The target is an Asp23/Gls24 family envelope stress response protein from Corynebacterium falsenii, or possibly one domain of it.

Target sequence: MTNPTRTGADAISAASLVKLVESIPGVAGMEAGVVSTLRAIDARIRRRNGDQRARYGLVIDHEQHLVTVEVSLNHGTRVLTVVEKIQHAIKDALRDALSDAATDYTVLVRVQSMS

The starting binder is a 70-residue minibinder: MSEFEKKIKERADKKLAELQKEDPSASITVEFSEEGGEELVAIEVKRSNGDTFFLGPLSDEDEALEFLDV

A model of the two together, with the target as the first chain:
């Protein structure tokens, strides 16, 4: 019996990653993409979110091995600690879903607001 | 340099020194701009593995300082 050859896109979804990120203490919620007025940062956001359908504020780009995510964090949180947990959780989920082939994913997190 | 810019740059330099104890290649980029007479700031933190997070643009000094606080 031959298992079908499937890409990682079929084994993991943005919706599953959103549930994971929302469960992390310090995350207030997920935001849809927002256009920035600063050129350097806006160009980076626009390239990742411009043509993507960021239904939950999270986009998986399997060609570039990149996940972009936009979150609001709770006021008074330790931002760097929470962001590190988000990035590690996403990478672990991708590694589990894609076996060792996904170990090189990069995660970009935009903090939209502190609420 | 304005007081707004001085405060944020000073905090960013201090936070970068803390980050570099664990990740010597980490960087923090602070970009100032102006829109409609209001000064704005955007902050990007990048780790050696390419992982990145950022805030802004915004004009709220306290939010920018909280982003850089531990």
């Amino acid at each position: 019996m031959t298992n079908p050859t499937r890409t990682g896109a079929d084994a993991i979804s943005a919706a599953s990653l959103v549930k994971l990120v929302e469960s992390i203490p310090g995350v207030a919620g997920m935001e849809a993409g927002v256009v920035s007025t600063l050129r350097a940062i806006d160009a980076r956001i626009r390239r990742r979110n411009g043509d993507q359908r960021a239904r939950y504020g999270l986009v998986i780009d399997h060609e570039q091995h990149l996940v972009t995510v936009e979150v609001s964090l709770n006021h008074g949180t330790r931002v760097l600690t929470v962001v590190e947990k988000i990035q590690h959780a996403i990478k672990d989920a991708l590694r589990d879903a894609l076996s060792d082939a996904a170990t090189d994913y990069t995660v970009l997190v935009r903090v939209q607001s502190m609420s | 340099m304005s007081e707004f810019e001085k405060k944020i740059k000073e905090r960013a330099d201090k936070k970068l020194a803390e980050l570099q104890k664990e990740d010597p290649s980490a960087s923090i980029t602070v970009e100032f701009s102006e829109e409609g007479g209001e000064e704005l700031v955007a902050i990007e933190v990048k780790r050696s593995n390419g992982d990145t997070f950022f805030l802004g643009p915004l004009s709220d000094e306290d939010e920018a300082l909280e982003f850089l606080d531990v």

The site on the target comprises a strand from Thr106 to Val111, a helix face bearing Val79, Leu80, Val83, Glu84, Gln87 and Lys91, and loops around Leu38, His75 and Met114. At the start, the binder's third strand pairs with that target strand, while its helices reach the target's Leu80 and Met114. Every structure and every effect on binding here is computed, not measured. Each design makes swaps in the template, the best binder so far.

What happens when the starting binder takes Ser33Arg, Glu35Asp and Glu66Gln?

Result: The swaps are predicted to be tolerated, and the template stays. Binder positions 33 and 35 hardly reach the target before or after. Gln66 gives up a hydrogen bond to the backbone of the target's Gly76, but still bonds to His75 and rests against Met114, suggesting that a neutral amide can do much of the carboxylate's work.

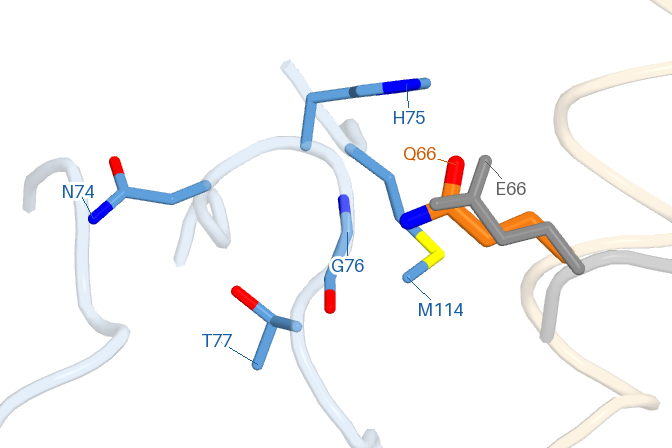
Glu66Gln near the target's His75, Gly76 and Met114, with the old side chain gray, the new one orange and target residues blue. Only one of the repeated predictions is pictured each time, with dashes for its possible hydrogen bonds; the text goes by what most predictions agree on, which may be fewer bonds.

How does the binder fare with Phe53Met, Phe54Ile and Phe67Met?

Result: Computed binding goes up, and this becomes the template. Met53 keeps only the target's Val83 from the ring's former partners. Ile54 still lies against the target's Ile41, Leu108 and Arg110, and Met67 trades Val79 for Ser113 and Met114 while holding Val111. The binder's Gly56 also gains a backbone hydrogen bond with the target's Val111. Slimmer side chains may let the strands pair further, though no single swap can take the credit.

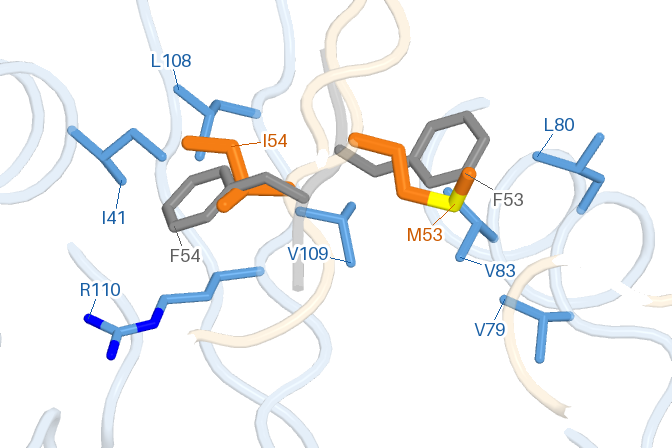
Phe54Ile and Phe53Met beside the target's Ile41, Val83, Leu108 and Arg110.

What do Met53Phe and Gly56Pro do?

Result: Predicted affinity is far lower. The restored ring touches the target's Val79, Leu80, Val83 and Val111, but Pro56 loses both of glycine's backbone hydrogen bonds, to the target's Arg110 and Val111. The binder's Glu63 and Glu66 also lose bonds to Met114 and His75 on the target. Proline has no amide hydrogen to donate and restricts the backbone, making it the likelier cause.

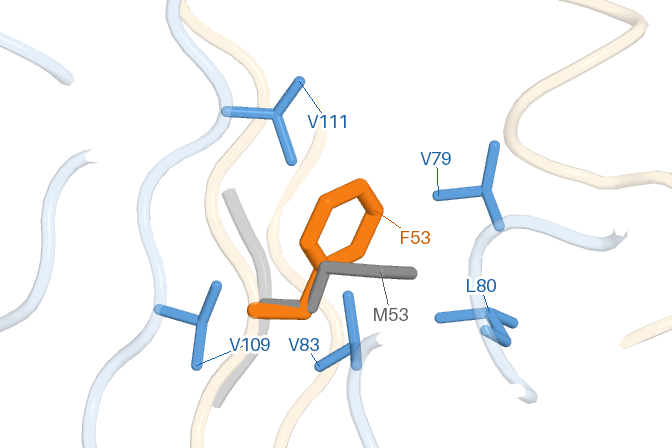
Met53Phe among the target's Val79, Leu80, Val83 and Val111.

What follows from Leu19Val and Leu40Val?

Result: The pair is predicted to be advantageous and is carried into the template. Val19, in the first helix, only grazes the target's Leu80, as leucine did. Val40, in the second strand, now meets the target's Leu38. The binder's Ser33 settles against Leu38 too, and its Glu35 hydrogen-bonds to the target's Ser36 and Thr37. The shorter side chains may let the binder's sheet sit closer to this loop.

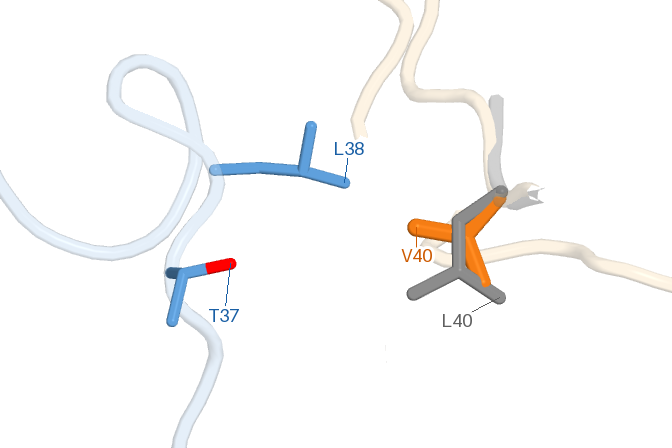
Leu40Val next to the target's Thr37 and Leu38.

Do Thr29Ile and Arg47Tyr make a difference?

Result: They are predicted to be harmless, with no gain, so the template stands. Binder position 29 has no lasting target contact either way. Tyr47 gives up arginine's salt bridge to the target's Glu84 and merely brushes Leu80, Glu84 and Gln87. That bridge seems dispensable, as exposed charge pairs often are.

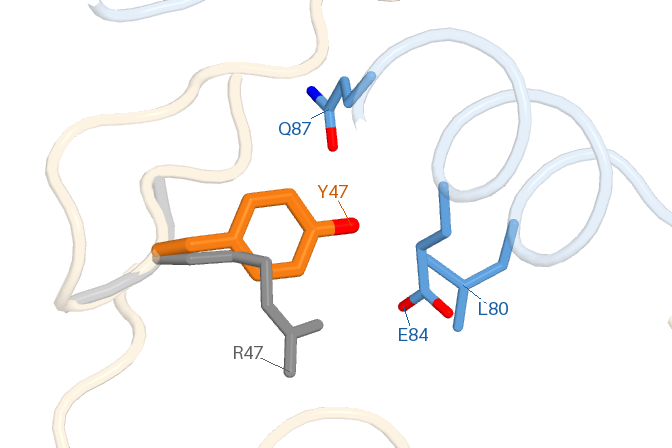
Arg47Tyr facing the target's Leu80, Glu84 and Gln87.

What about Asn49His, Asp51Tyr, Pro57Asn and Val70Phe?

Result: Together they are predicted to be severely damaging, and the binder shifts on the target. Tyr51 lies against the target's Thr106 and Leu108 but cannot keep aspartate's salt bridge to Lys91. Asn57 loses proline's contact with the target's Ile41. His49 finds Glu84 and Gln87 on the target, and Phe70 finds Val79 and Leu80. These new contacts apparently fail to make up for the original seating.

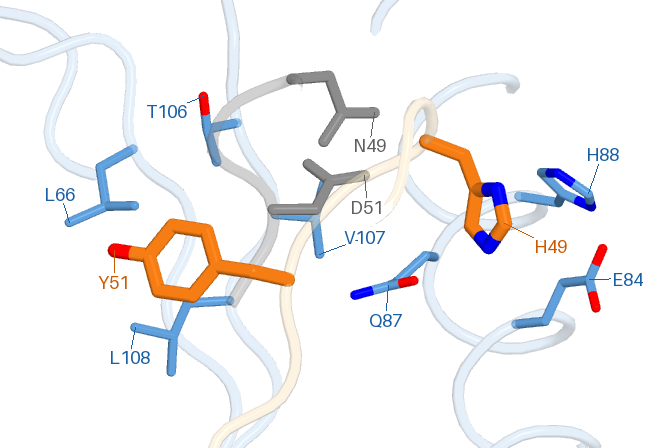
Asp51Tyr and Asn49His near the target's Glu84, Gln87, Thr106 and Leu108.

How does the template respond to Glu22Asn, Glu35Gly, Thr52Gly and Glu66Leu?

Result: Computed binding goes down sharply. Asn22 removes a like charge near the target's Glu84, but the other swaps all cost contacts. Gly35 loses the bonds to the target's Ser36 and Thr37, and Leu66 cannot hydrogen-bond to His75 or Gly76. Gly52 keeps the backbone pairing but has no side chain to cover the target's Leu108, and glycine tends to destabilize strands. Any of these losses could contribute.

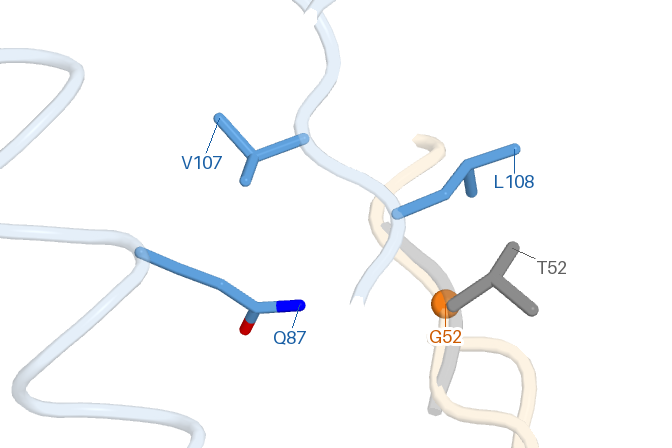
Thr52Gly opposite the target's Gln87, Val107 and Leu108.

What comes of pairing Arg47Tyr with Thr52Ile?

Result: Predicted affinity is about the same, and neither swap is kept. Tyr47 again drops the bridge to the target's Glu84. Ile52 preserves threonine's backbone bonds to the target's Gln87, Val107 and Val109, along with its packing against Leu108. Both are beta-branched, strand-friendly residues, so shape probably matters more here than the hydroxyl.

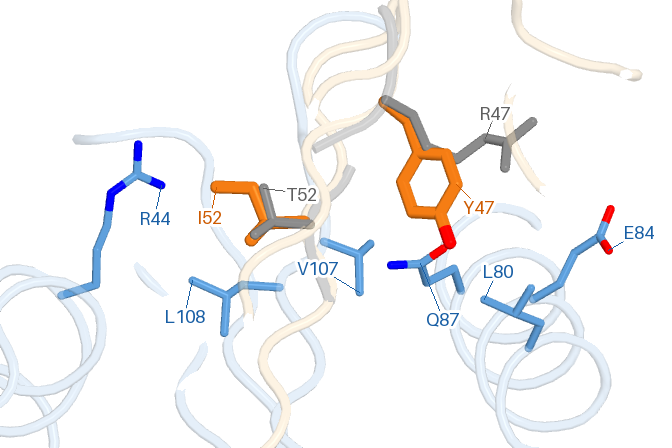
Thr52Ile and Arg47Tyr with the target's Glu84, Gln87, Val107 and Leu108.

And if Ile8Val accompanies Arg47Tyr and Thr52Ile?

Result: This set is predicted to be tolerated, leaving the template unchanged. Position 8, in the binder's first helix, has no stable target contact with either residue, and Tyr47 only skims the target's helix. Ile52 now also reaches the target's Arg44, with no evident benefit.

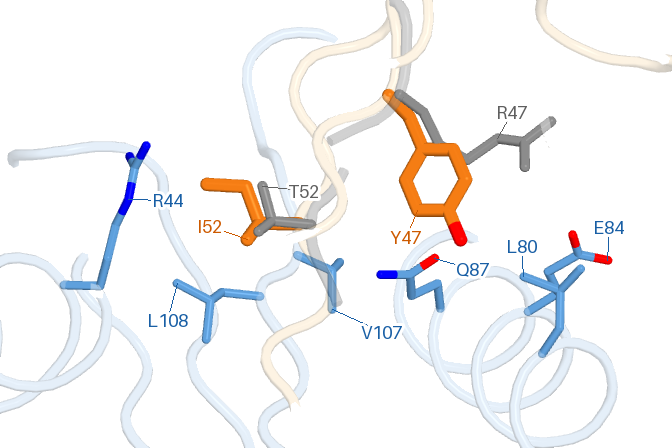
Thr52Ile and Arg47Tyr near the target's Arg44, Leu80, Gln87 and Leu108.

Where do Glu31Leu, Glu35Tyr, Ile54Met and Val70Gln lead?

Result: Computed binding holds level, so the template stays. Leu31 loses its hold on the target's Leu38 to Ala40, while Tyr35 exchanges hydrogen bonds for packing against Thr37 and Ile41. Met54 leaves the target's Leu108 but keeps Arg110 and the strand pairing. Gln70, at the binder's tip, gains the target's Thr77 to Val79. Gains may offset losses, or these side-chain contacts may count for little.

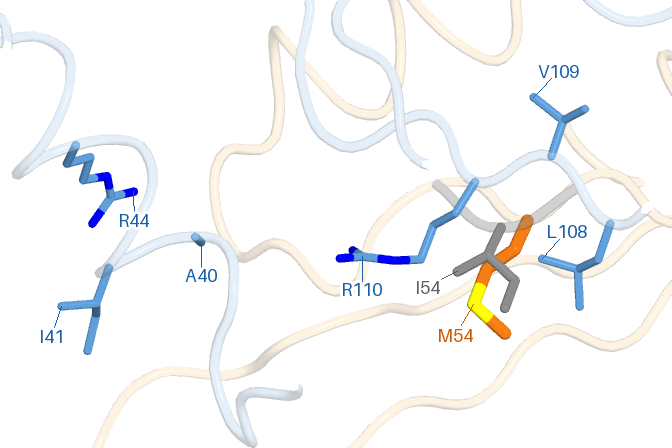
Ile54Met beside the target's Leu108, Val109 and Arg110.

What is the effect of Glu5Met, Thr52Ile and Asp69Ala?

Result: The three are predicted to be harmless but no better, and none is adopted. Binder positions 5 and 69 make no consistent target contact before or after. Ile52 keeps the strand pairing and lies against the target's Leu108 and Arg44, again looking interchangeable with threonine.

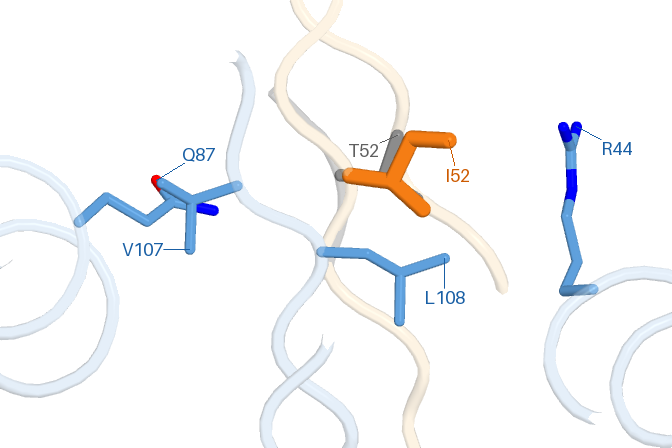
Thr52Ile with the target's Arg44, Val107 and Leu108.

How do Glu31Phe, Ile54Phe, Leu55Ile and Val70Phe play out?

Result: They are predicted to weaken binding. Phe54 adds the target's Ile41 and Arg44, and Phe70 reaches Leu80. However, Phe31 keeps only the target's Ala40, Ile55 scarcely meets the Val111 that leucine covered, and the binder's Glu35 loses bonds to the target's loop. The extra ring contacts may not repay a looser fit at Val111.

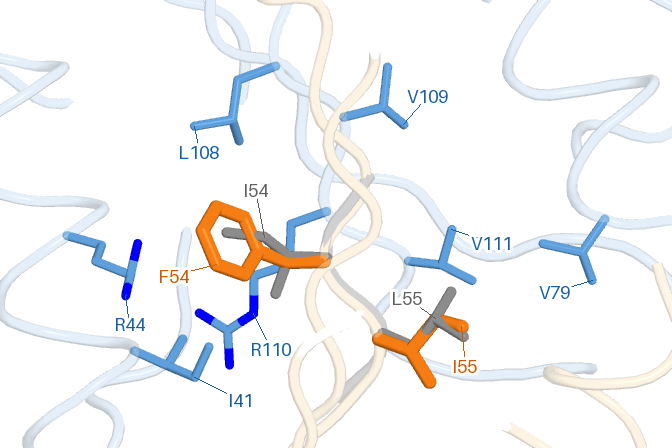
Ile54Phe and Leu55Ile near the target's Ile41, Arg44, Arg110 and Val111.

What happens with Phe32Trp, Ile54Val and Leu55Lys?

Result: Predicted affinity is much lower. Trp32 only grazes the target's Leu38, like its predecessor. Val54 keeps the backbone pairing but touches the target's Ile41 in place of Leu108 and Arg110. Lys55 still meets the target's Val111, bringing a charge to a hydrophobic spot, and the binder's Glu63 lets go of the target's Met114. The cost of burying lysine is a plausible, unisolated cause.

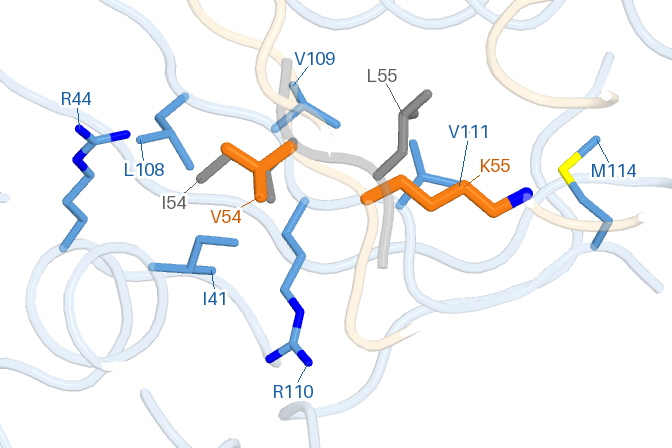
Ile54Val and Leu55Lys by the target's Leu108, Arg110, Val111 and Met114.

What do Pro57Glu and Glu66Val bring?

Result: The pair is predicted to be very harmful. Glu57 loses proline's packing against the target's Ile41 and hardly reaches Arg110. Val66, short and nonpolar, abandons the target's His75, Gly76 and Met114, and the binder's Glu35 loses its loop bonds. Since glutamine is tolerated at 66, a long polar side chain may be what that position needs, though losing the rigid proline could matter as much.

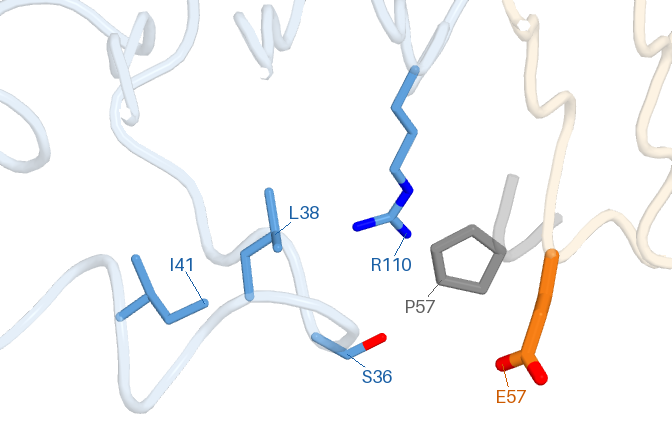
Pro57Glu near the target's Leu38, Ile41 and Arg110.

How does the binder fare with Lys15Phe, Ile28Gln, Ala42Glu and Arg47Tyr?

Result: These swaps are predicted to strengthen binding, and all enter the template. Phe15 packs against the target's Leu80, which lysine only brushed, and the binder's Glu18 joins it. Glu42 trades contact with the target's Leu38 and Ile41 for a salt bridge to Arg110. Tyr47 now hydrogen-bonds to the target's Glu84, while position 28 still makes no firm contact. Earlier designs with Tyr47 brought no gain, so covering Leu80 and pairing with Arg110 are the likelier sources, despite lost bonds from the binder's Glu35.

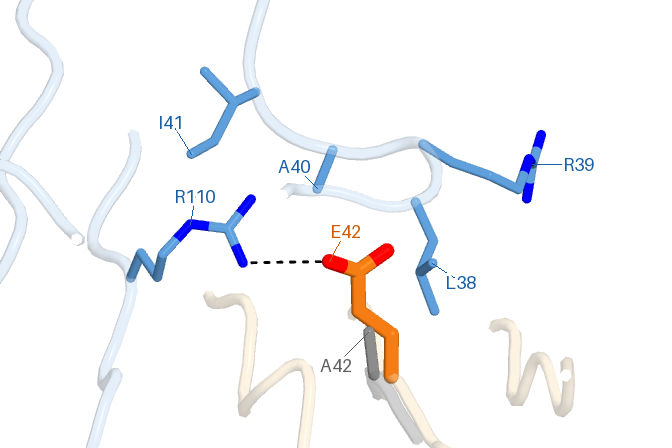
Ala42Glu beside the target's Leu38, Ile41 and Arg110.

What changes with Glu31Asp, Glu35Gln and Met67Gln?

Result: Computed binding is essentially unchanged, and the template stands. Asp31 and Gln35 pick up the target's Leu38 and Thr37, where the glutamates now do little. Gln67 keeps the target's Val111 and Met114 and exchanges Ser113 for Val79. Its length, close to methionine's, may explain why a polar residue fits.

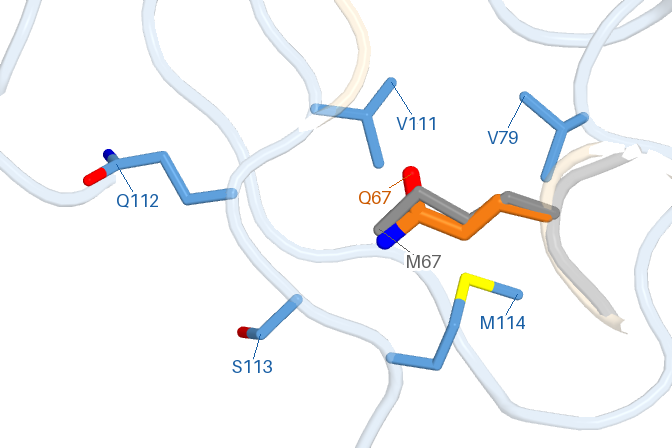
Met67Gln among the target's Val79, Val111, Ser113 and Met114.

What follows from Asp51Val, Ile54Asp and Glu63Trp?

Result: The combination is predicted to be highly damaging. Val51 forfeits the salt bridge to the target's Lys91, and Trp63 packs against His75 and Met114 but loses the bond to Met114's backbone. Asp54 gains a bridge to the target's Arg110 and leaves Leu108. Methionine also left Leu108 without penalty, so if position 54 contributes, aspartate's charge and poor strand preference are better suspects.

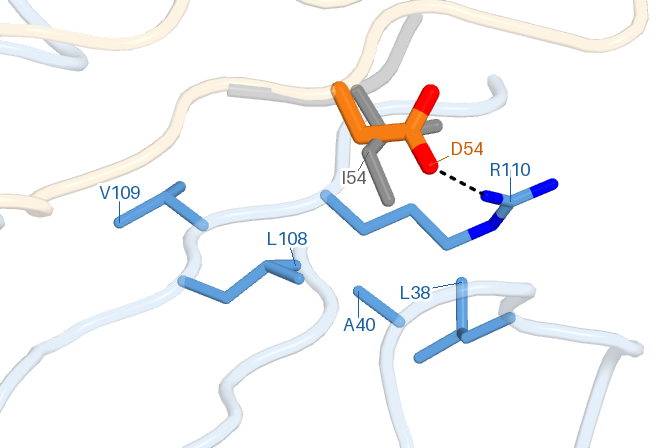
Ile54Asp opposite the target's Leu108, Val109 and Arg110.

What do Phe15Tyr and Glu31Asn do?

Result: They are predicted to be tolerated, with no improvement, and are not kept. Tyr15 covers the target's Leu80 as phenylalanine does, suggesting that either ring serves. Binder position 31 has no persistent target contact with either side chain.

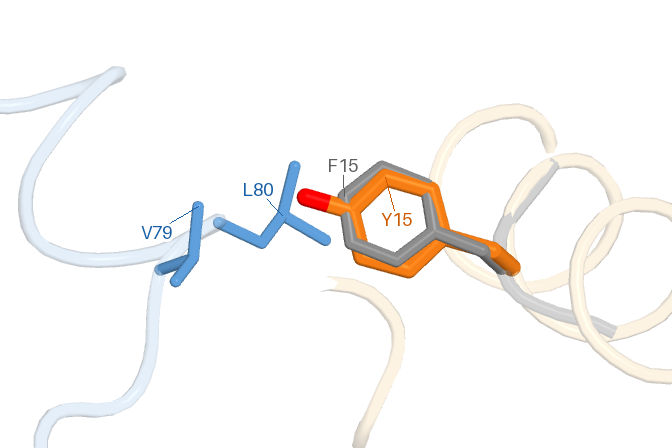
Phe15Tyr next to the target's Val79 and Leu80.

The best design overall is the template made by Lys15Phe, Ile28Gln, Ala42Glu and Arg47Tyr, which also carries Phe53Met, Phe54Ile, Phe67Met, Leu19Val and Leu40Val. Its predicted affinity is far higher than the starting binder's, and its interface is modelled with confidence.

Final sequence: MSEFEKKIKERADKFLAEVQKEDPSASQTVEFSEEGGEEVVEIEVKYSNGDTMILGPLSDEDEALEMLDV

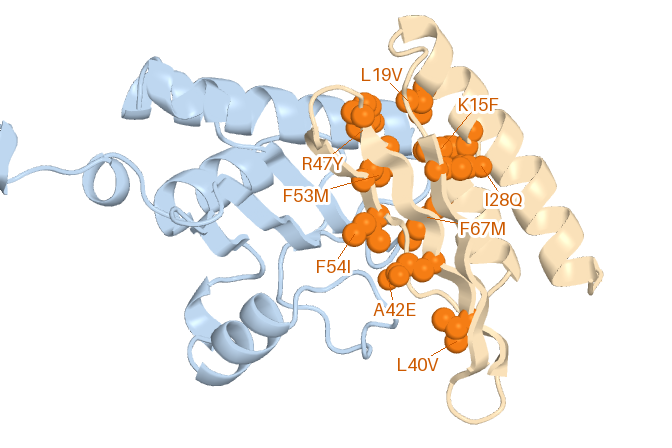
The final complex, with the target pale blue, the binder pale orange and side chains that differ from the start as orange spheres.

So what does this target want? The predictions favor a binder strand, positions 51 to 56, paired along the target's Val107 to Val111. They favor threonine or isoleucine at 52, methionine at 53 against the target's Val83, isoleucine or methionine at 54, leucine at 55 against Val111, and glycine at 56. Around that strand, they favor an aromatic ring at binder position 15 over the target's Leu80 and a long, flexible side chain at 67. Polar partners complete the interface: the binder's Glu42 for Arg110, Asp51 for Lys91, Glu63 for the Met114 backbone, and glutamate or glutamine at 66 for His75. Binder positions 31, 35 and 47 appear more forgiving.

Because the swaps came in groups, the cautions are inferences. The predictions disfavor designs with proline at 56, glycine at 52, a charge at 54 or 55, a hydrophobic residue at 51, 63 or 66, phenylalanine at 70, or a replacement for Pro57. Extra contacts from large rings seem a poor trade for the strand pairing and the polar bonds that flank it.